# Nanobody design against an Arcanobacterium DUF2314 protein

The nanobody covered a mixed surface on the DUF2314 domain-containing protein from Arcanobacterium: one face of a helix, a glutamate-rich loop and the strand that follows it. No design was made or assayed, so all structures and outcomes here are computed rather than measured.

Target sequence: MTSIETTHEWELWDAEELAVQLGGFTIPTPEERAAVQPGDIVKLVFGLTEPEGEIAAERMWVIVDGMDAAGYIGTLDSDPEYITSIEAGDEVRFDASHIIEVFDEAAYEAGSGGCGGNCNCSCGK

Starting nanobody: QLQLQESGPGLVKPSETLSLTCTVSGGSISSKYFAWGWIRQPPGKGLEWIGHIYHTGSTNYNPSLENRVTISVDTSKNQFSLKLSSVTAADTAVYYCARGIALDLGPIYFDYRGQGTLVTVSS

Modelled complex:
Amino acid sequence: MTSIETTHEWELWDAEELAVQLGGFTIPTPEERAAVQPGDIVKLVFGLTEPEGEIAAERMWVIVDGMDAAGYIGTLDSDPEYITSIEAGDEVRFDASHIIEVFDEAAYEAGSGGCGGNCNCSCGK
Amino acid sequence: QLQLQESGPGLVKPSETLSLTCTVSGGSISSKYFAWGWIRQPPGKGLEWIGHIYHTGSTNYNPSLENRVTISVDTSKNQFSLKLSSVTAADTAVYYCARGIALDLGPIYFDYRGQGTLVTVSS
């Protein structure tokens, strides 16, 4: 006979609360967060409910798959370093209040405008 | 306005326990967004991280000190404390309490600290 009480290892942190608490922590404007659509990639903060060592949270990318009246549905695009109960490919439900960054492909490409950033194949990518 | 204030004896005898308290005002020690830490600066030397504690009571200590250090939190008083046992003259330093940010992998970043208190270990 087993009674199991499920405890979340992690929770999503509120981006606006983070911005208030961590002075100088910049997040997208409400307008930018509201503009998020399926196919966009967003960064969320997965806070440890029982932090250890030098880490209290992991920032990970999530691909937005869709949205409904309750918010967004996405797919975790990163493997966690410490969290064990979720892995890349798993579903993550969130809303605009959790978004700390929206992946900007143009800005990323400008910042990596040199040869071969994430590729070992050839120069010129 | 966040304030961190160290308090405790400024003189400690060798082999005894150094005990300090940090009183936090203008912020909550129960916040999940921060860790609360102790750092020290021996005379003429750089800053040395001692350890930190999360709102849950979980701790992380400098390995070189971990067998002598205890950090604890008293949420009812919005305080956290340091005990460093078996002190020697090498433990003479200015001690600071500090607030830290611990996102992702990497060394904890302390974004605010107290004024510091000198603790001298001397017979």

Residues are numbered sequentially along each chain, not by an antibody scheme. At the start, the binder's CDR1 lay against target W13 and the helix spanning E17 to L22. CDR2 met the target loop at P51 to G53, and CDR3 ran alongside target I55 to R59.

## 1. N60Y and L105G

Predicted affinity rose with N60Y in CDR2 and L105G in CDR3. Binder N60 had rested on target G53, and the larger tyrosine also reached E54. Binder L105 had lain against target E81 and Y82, whereas glycine only grazed I55 and Y82. The ring may have helped by covering more of the loop, but neither substitution was tried alone. Both were carried forward.

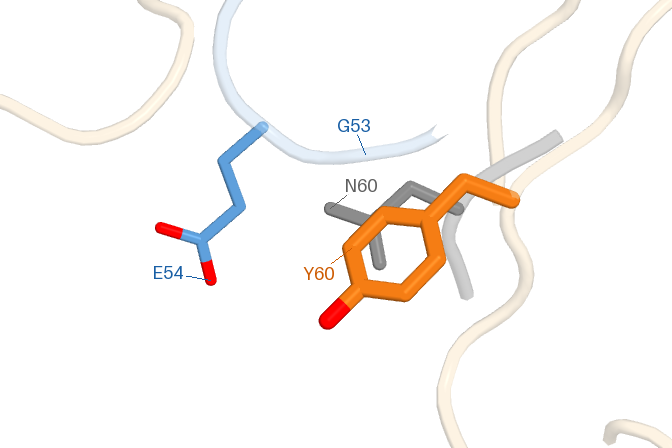
N60Y beside target G53 and E54, with the old side chain gray, the new one orange and target residues blue. The close-ups each come from a single predicted structure, whose polar contacts are dashed; only those that persist from model to model count as bonds in the text.

## 2. F34Y and D104F

Combining F34Y in CDR1 with D104F in CDR3 gave weaker predicted binding than the best design so far. Binder Y34 kept the contacts with target Q21 and L22 and added a hydrogen bond to the Q21 backbone. Binder D104 had formed a salt bridge with target R59 and hydrogen bonds to the A57 and R59 backbone; phenylalanine merely leaned on R59. Losing those polar interactions probably contributed, and the pair was dropped.

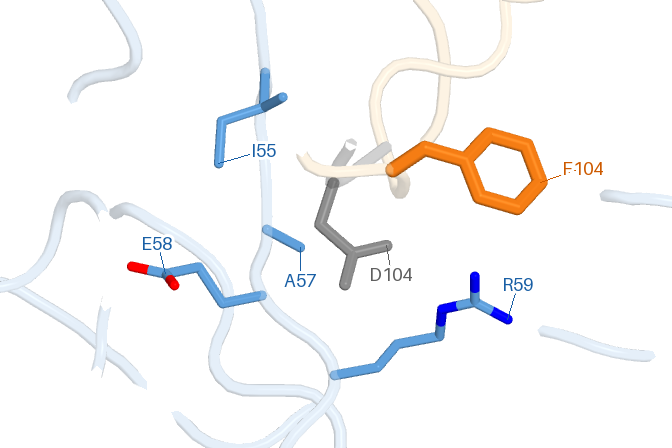
D104F with target I55, A57, E58 and R59.

## 3. F34S and D104Q

The variant carrying F34S and D104Q was inferior by the score. The small serine at binder position 34 lost target Q21 and scarcely reached L22. Binder Q104 kept the backbone hydrogen bond with target A57 and touched E58 and E81, but a neutral amide could not form the R59 salt bridge. A new contact between binder L103 and target A57 evidently did not compensate.

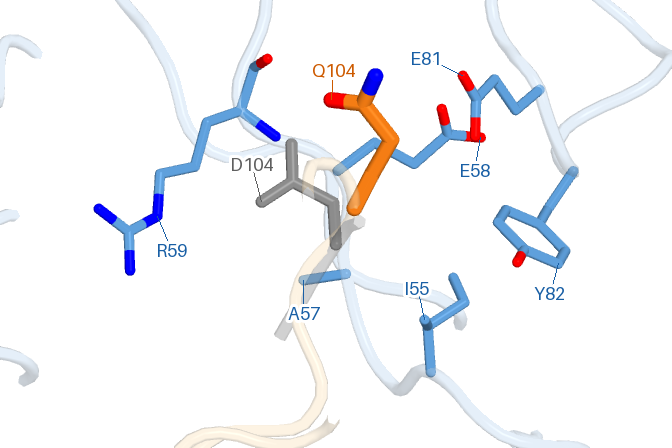
D104Q among target A57, E58, R59 and E81.

## 4. S31D and F34Q

Predicted affinity fell sharply with the CDR1 substitutions S31D and F34Q. Binder S31 had only brushed target Q21, while F34 had covered Q21 and L22. The variant could not be placed reliably, so its contacts are unknown. Trading a ring for an amide beside leucine may have been costly, as may adding negative charge near an acidic surface.

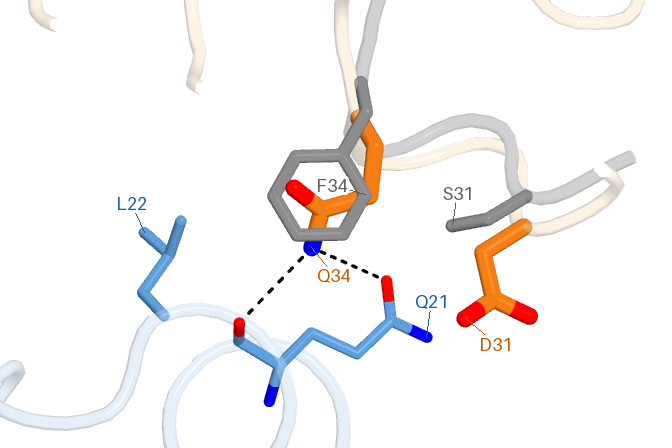
S31D and F34Q near target Q21 and L22.

## 5. D104I

On its own, D104I was expected to hurt binding. The binder's isoleucine nestled against target L18, F25, V45 and R59 and had a backbone hydrogen bond to R59. The salt bridge and the backbone pairing with target A57 were gone, suggesting that the new hydrophobic contacts were worth less than the aspartate's polar ones.

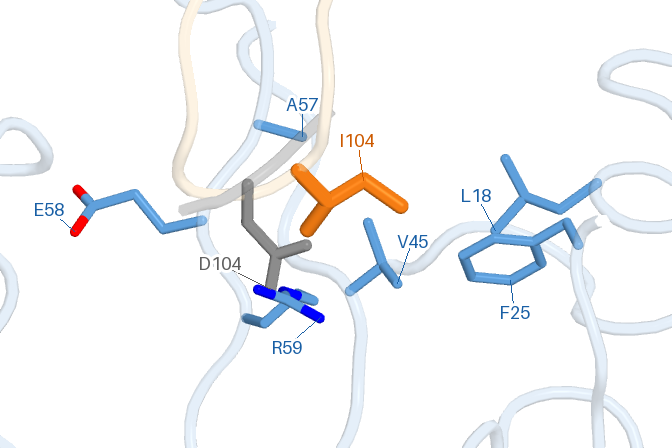
D104I with target L18, F25, V45 and R59, the old binder laid onto the new pose.

## 6. Y33L and F34T

Y33L with F34T made predicted binding much weaker. Binder Y33 had spread across target W13, E17, L18 and Q21, and F34 had extended that coverage to L22. No dependable binding mode emerged for the variant. The smaller side chains probably could not cover the helix as the adjacent rings had, though their separate effects remain unknown.

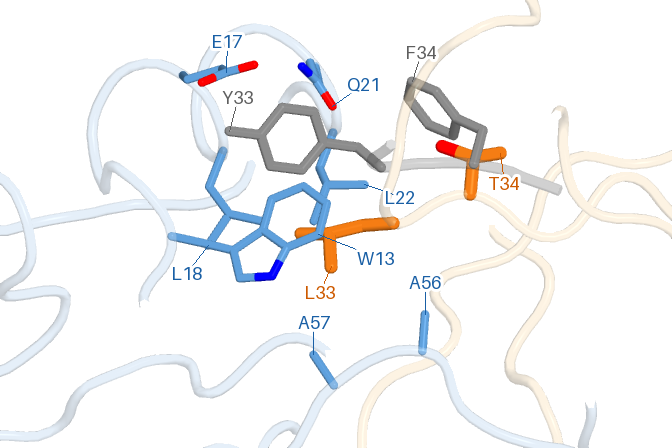
Y33L and F34T facing target W13, E17, L18, Q21 and L22.

## 7. F34Y and Y54S

Pairing F34Y with Y54S in CDR2 produced a design far inferior by the score. Binder Y54 had lain on target P51 and E52 and hydrogen-bonded to the G53 backbone. Serine retains a hydroxyl but lacks the ring's reach and surface, which may have loosened the hold on this loop. The variant's placement was uncertain, and F34Y at the target helix may share the blame.

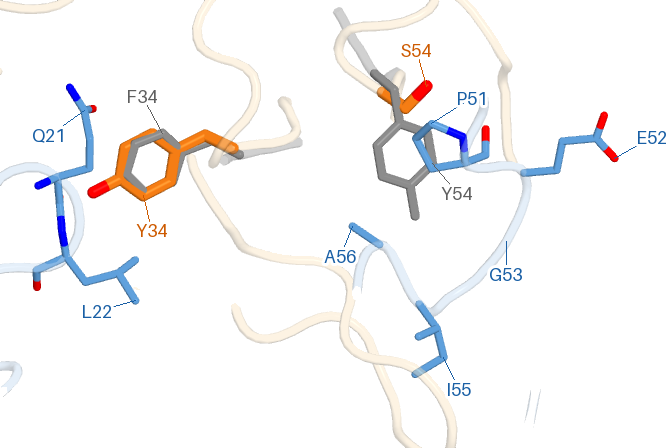
Y54S and F34Y with target Q21, L22, P51, E52 and G53, the variant laid onto the earlier design's pose.

## 8. F34Y and D104I

With F34Y and D104I together, predicted affinity fell steeply. Binder Y34 touched target L22 and hydrogen-bonded to the Q21 backbone, while I104 gave up the salt bridge and hardly met target R59. Because D104I alone had cost less, F34Y appeared harmful in this background despite its hydrogen bond. The added hydroxyl may have altered how the binder sat.

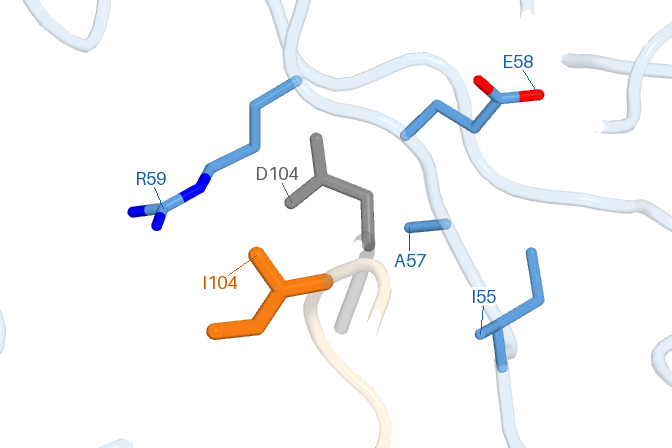
D104I beside target I55, A57, E58 and R59.

## 9. K32R and D104R

K32R in CDR1 plus D104R was expected to hurt binding greatly. Binder K32 had formed a salt bridge with target E11 and rested on W13. Arginine preserved the charge there but reversed it at binder position 104, opposite target R59. Repulsion is a plausible cause, although no trustworthy arrangement of the complex was available to confirm it.

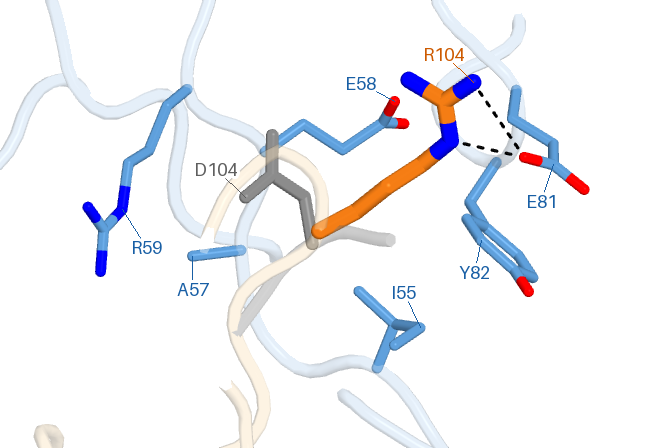
D104R near target A57, E58, R59, E81 and Y82.

## 10. F34Y and D104A

Predicted binding was far weaker with F34Y and D104A. Alanine removed the binder carboxylate that had paired with target R59, while tyrosine added a hydroxyl beside target Q21 and L22. The new contacts could not be established, but the result echoed the other trials that changed both positions.

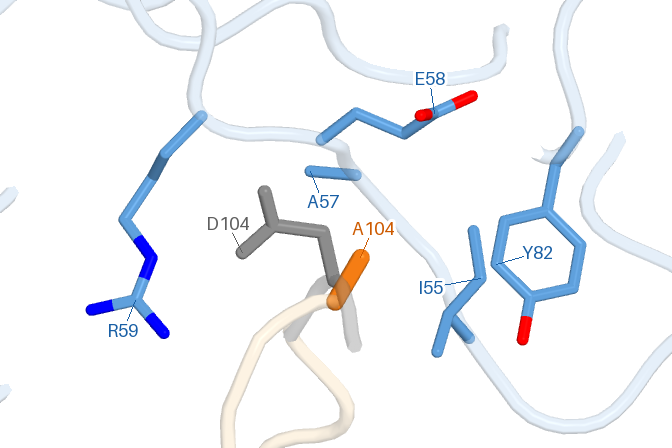
D104A with target I55, A57, E58, R59 and Y82.

## 11. D104S

The single substitution D104S lowered predicted affinity. The binder adopted a different pose, in which S104 made backbone hydrogen bonds with target A57 and R59 and touched I55 and Y82. A small polar residue thus did not stand in for aspartate, which points to the importance of the charge. The trial 1 variant remained the best design so far.

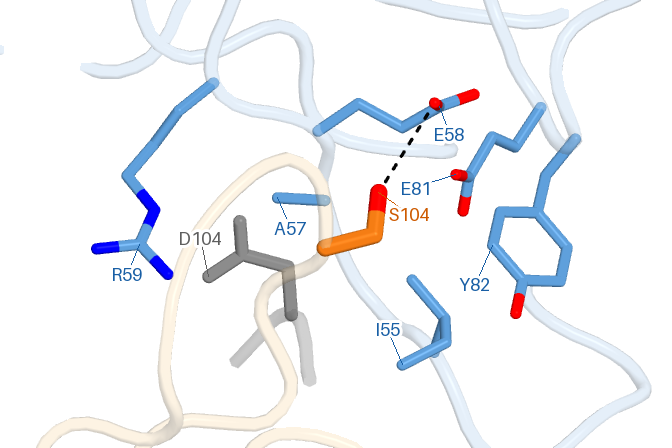
D104S alongside target I55, A57, R59 and Y82.

## 12. P107R

P107R in CDR3 left predicted binding essentially unchanged. The binder's proline had skimmed target E54, and arginine found no lasting partner. A positive charge near the acidic loop apparently offered little without an actual pairing, and the substitution was not kept.

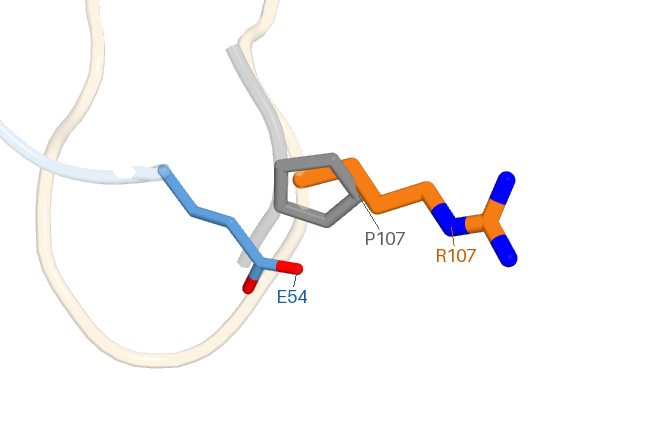
P107R and target E54.

## 13. I108K

Predicted binding was stronger with I108K in CDR3. Binder I108 had made only marginal contact with target E54, whereas lysine formed a salt bridge with it. Binder H52 also settled against E54, and binder Y54 gained hydrogen bonds to the backbone of target E54 and I55, although binder F34 lost target Q21. Complementary charge and a closer fit to the loop probably explain the gain. The substitution was carried forward.

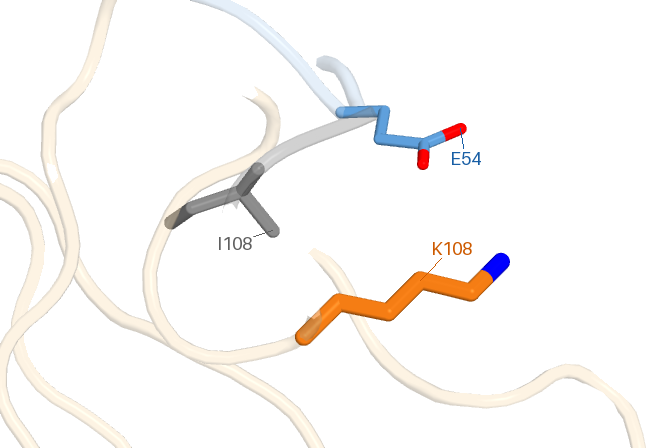
I108K and target E54, the old binder laid onto the new pose.

## 14. S58G and P107N

S58G in CDR2 with P107N was superior by the score to the best design so far. Binder S58 had hydrogen-bonded to the backbone of target P51, while glycine only brushed P51 and E52. Binder Y54 also lost its packing against target G53 and its hydrogen bond to I55. Binder N107, however, lay against target E54 and hydrogen-bonded to it, where proline had by then lacked a stable contact. That bond may have outweighed the losses, though glycine's flexibility could also have helped. Both substitutions were kept.

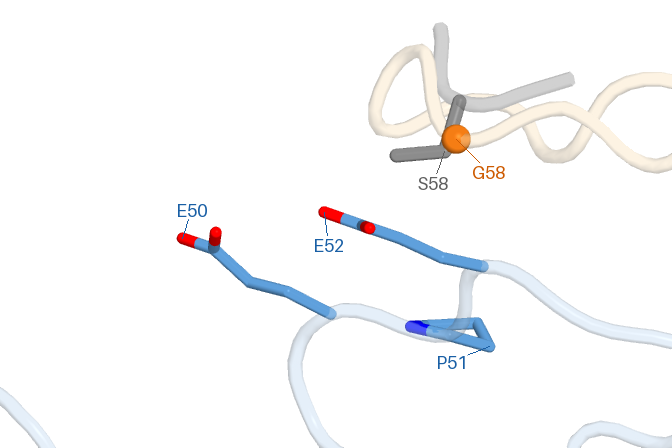
S58G beside target E50, P51 and E52.

## 15. G105H

G105H in CDR3 made no appreciable difference to predicted affinity. Binder G105 had lightly touched target E54 and I55. Histidine made no persistent contact, and binder N107 lost its hold on target E54. The contacts do not explain why that loss carried no clear cost. Glycine was retained.

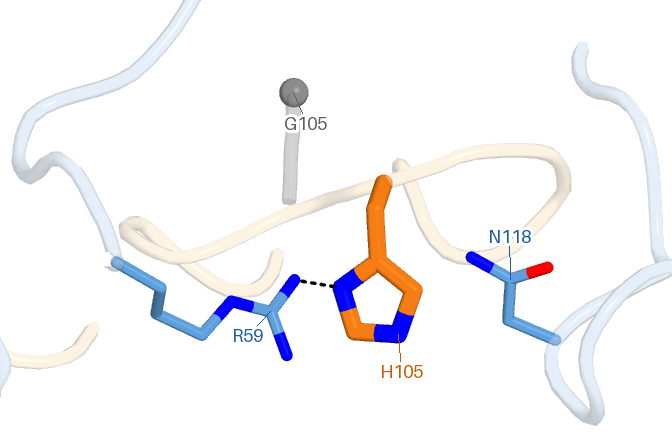
G105H with target R59 and N118, the old binder laid onto the new pose.

## The final design

The best design overall came from trial 14 and carried S58G, N60Y, L105G, P107N and I108K. Its predicted binding was far stronger than the starting nanobody's, and its interface was modelled with confidence.

Final nanobody: QLQLQESGPGLVKPSETLSLTCTVSGGSISSKYFAWGWIRQPPGKGLEWIGHIYHTGGTYYNPSLENRVTISVDTSKNQFSLKLSSVTAADTAVYYCARGIALDGGNKYFDYRGQGTLVTVSS

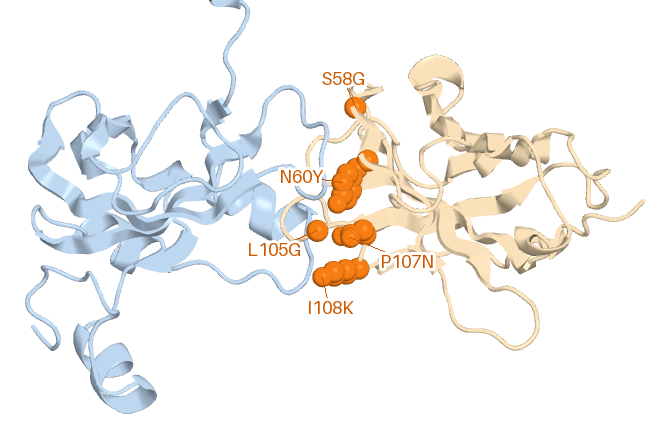
The whole final complex, with the target pale blue, the binder pale orange and side chains that differ from the start as orange spheres.

## What this target wants from a binder

At the target helix, the predictions favored aromatic binder residues: Y33 across target W13, E17, L18 and Q21, and F34 joining I101 on target L22. Binder K32 paired with target E11 nearby. Every variant that replaced F34 was predicted to bind more weakly, although each also carried another substitution.

At the target strand, they favored aspartate at binder position 104, opposite target R59. Binder A102 supported it through backbone pairing with target A56, and binder L103 through packing against target F25, A57 and R59.

At the acidic loop, they favored the rings of binder H52, Y54 and Y60, along with positive or hydrogen-bonding partners for target E54. Binder K108 helped predicted binding on its own, though its salt bridge was not among the final model's contacts, where N107 engaged E54. Glycine was tolerated at binder positions 58 and 105.

The predictions argued against neutralizing or reversing the charge of binder D104, stripping the rings from positions 33, 34 or 54, and treating tyrosine as a harmless replacement for F34.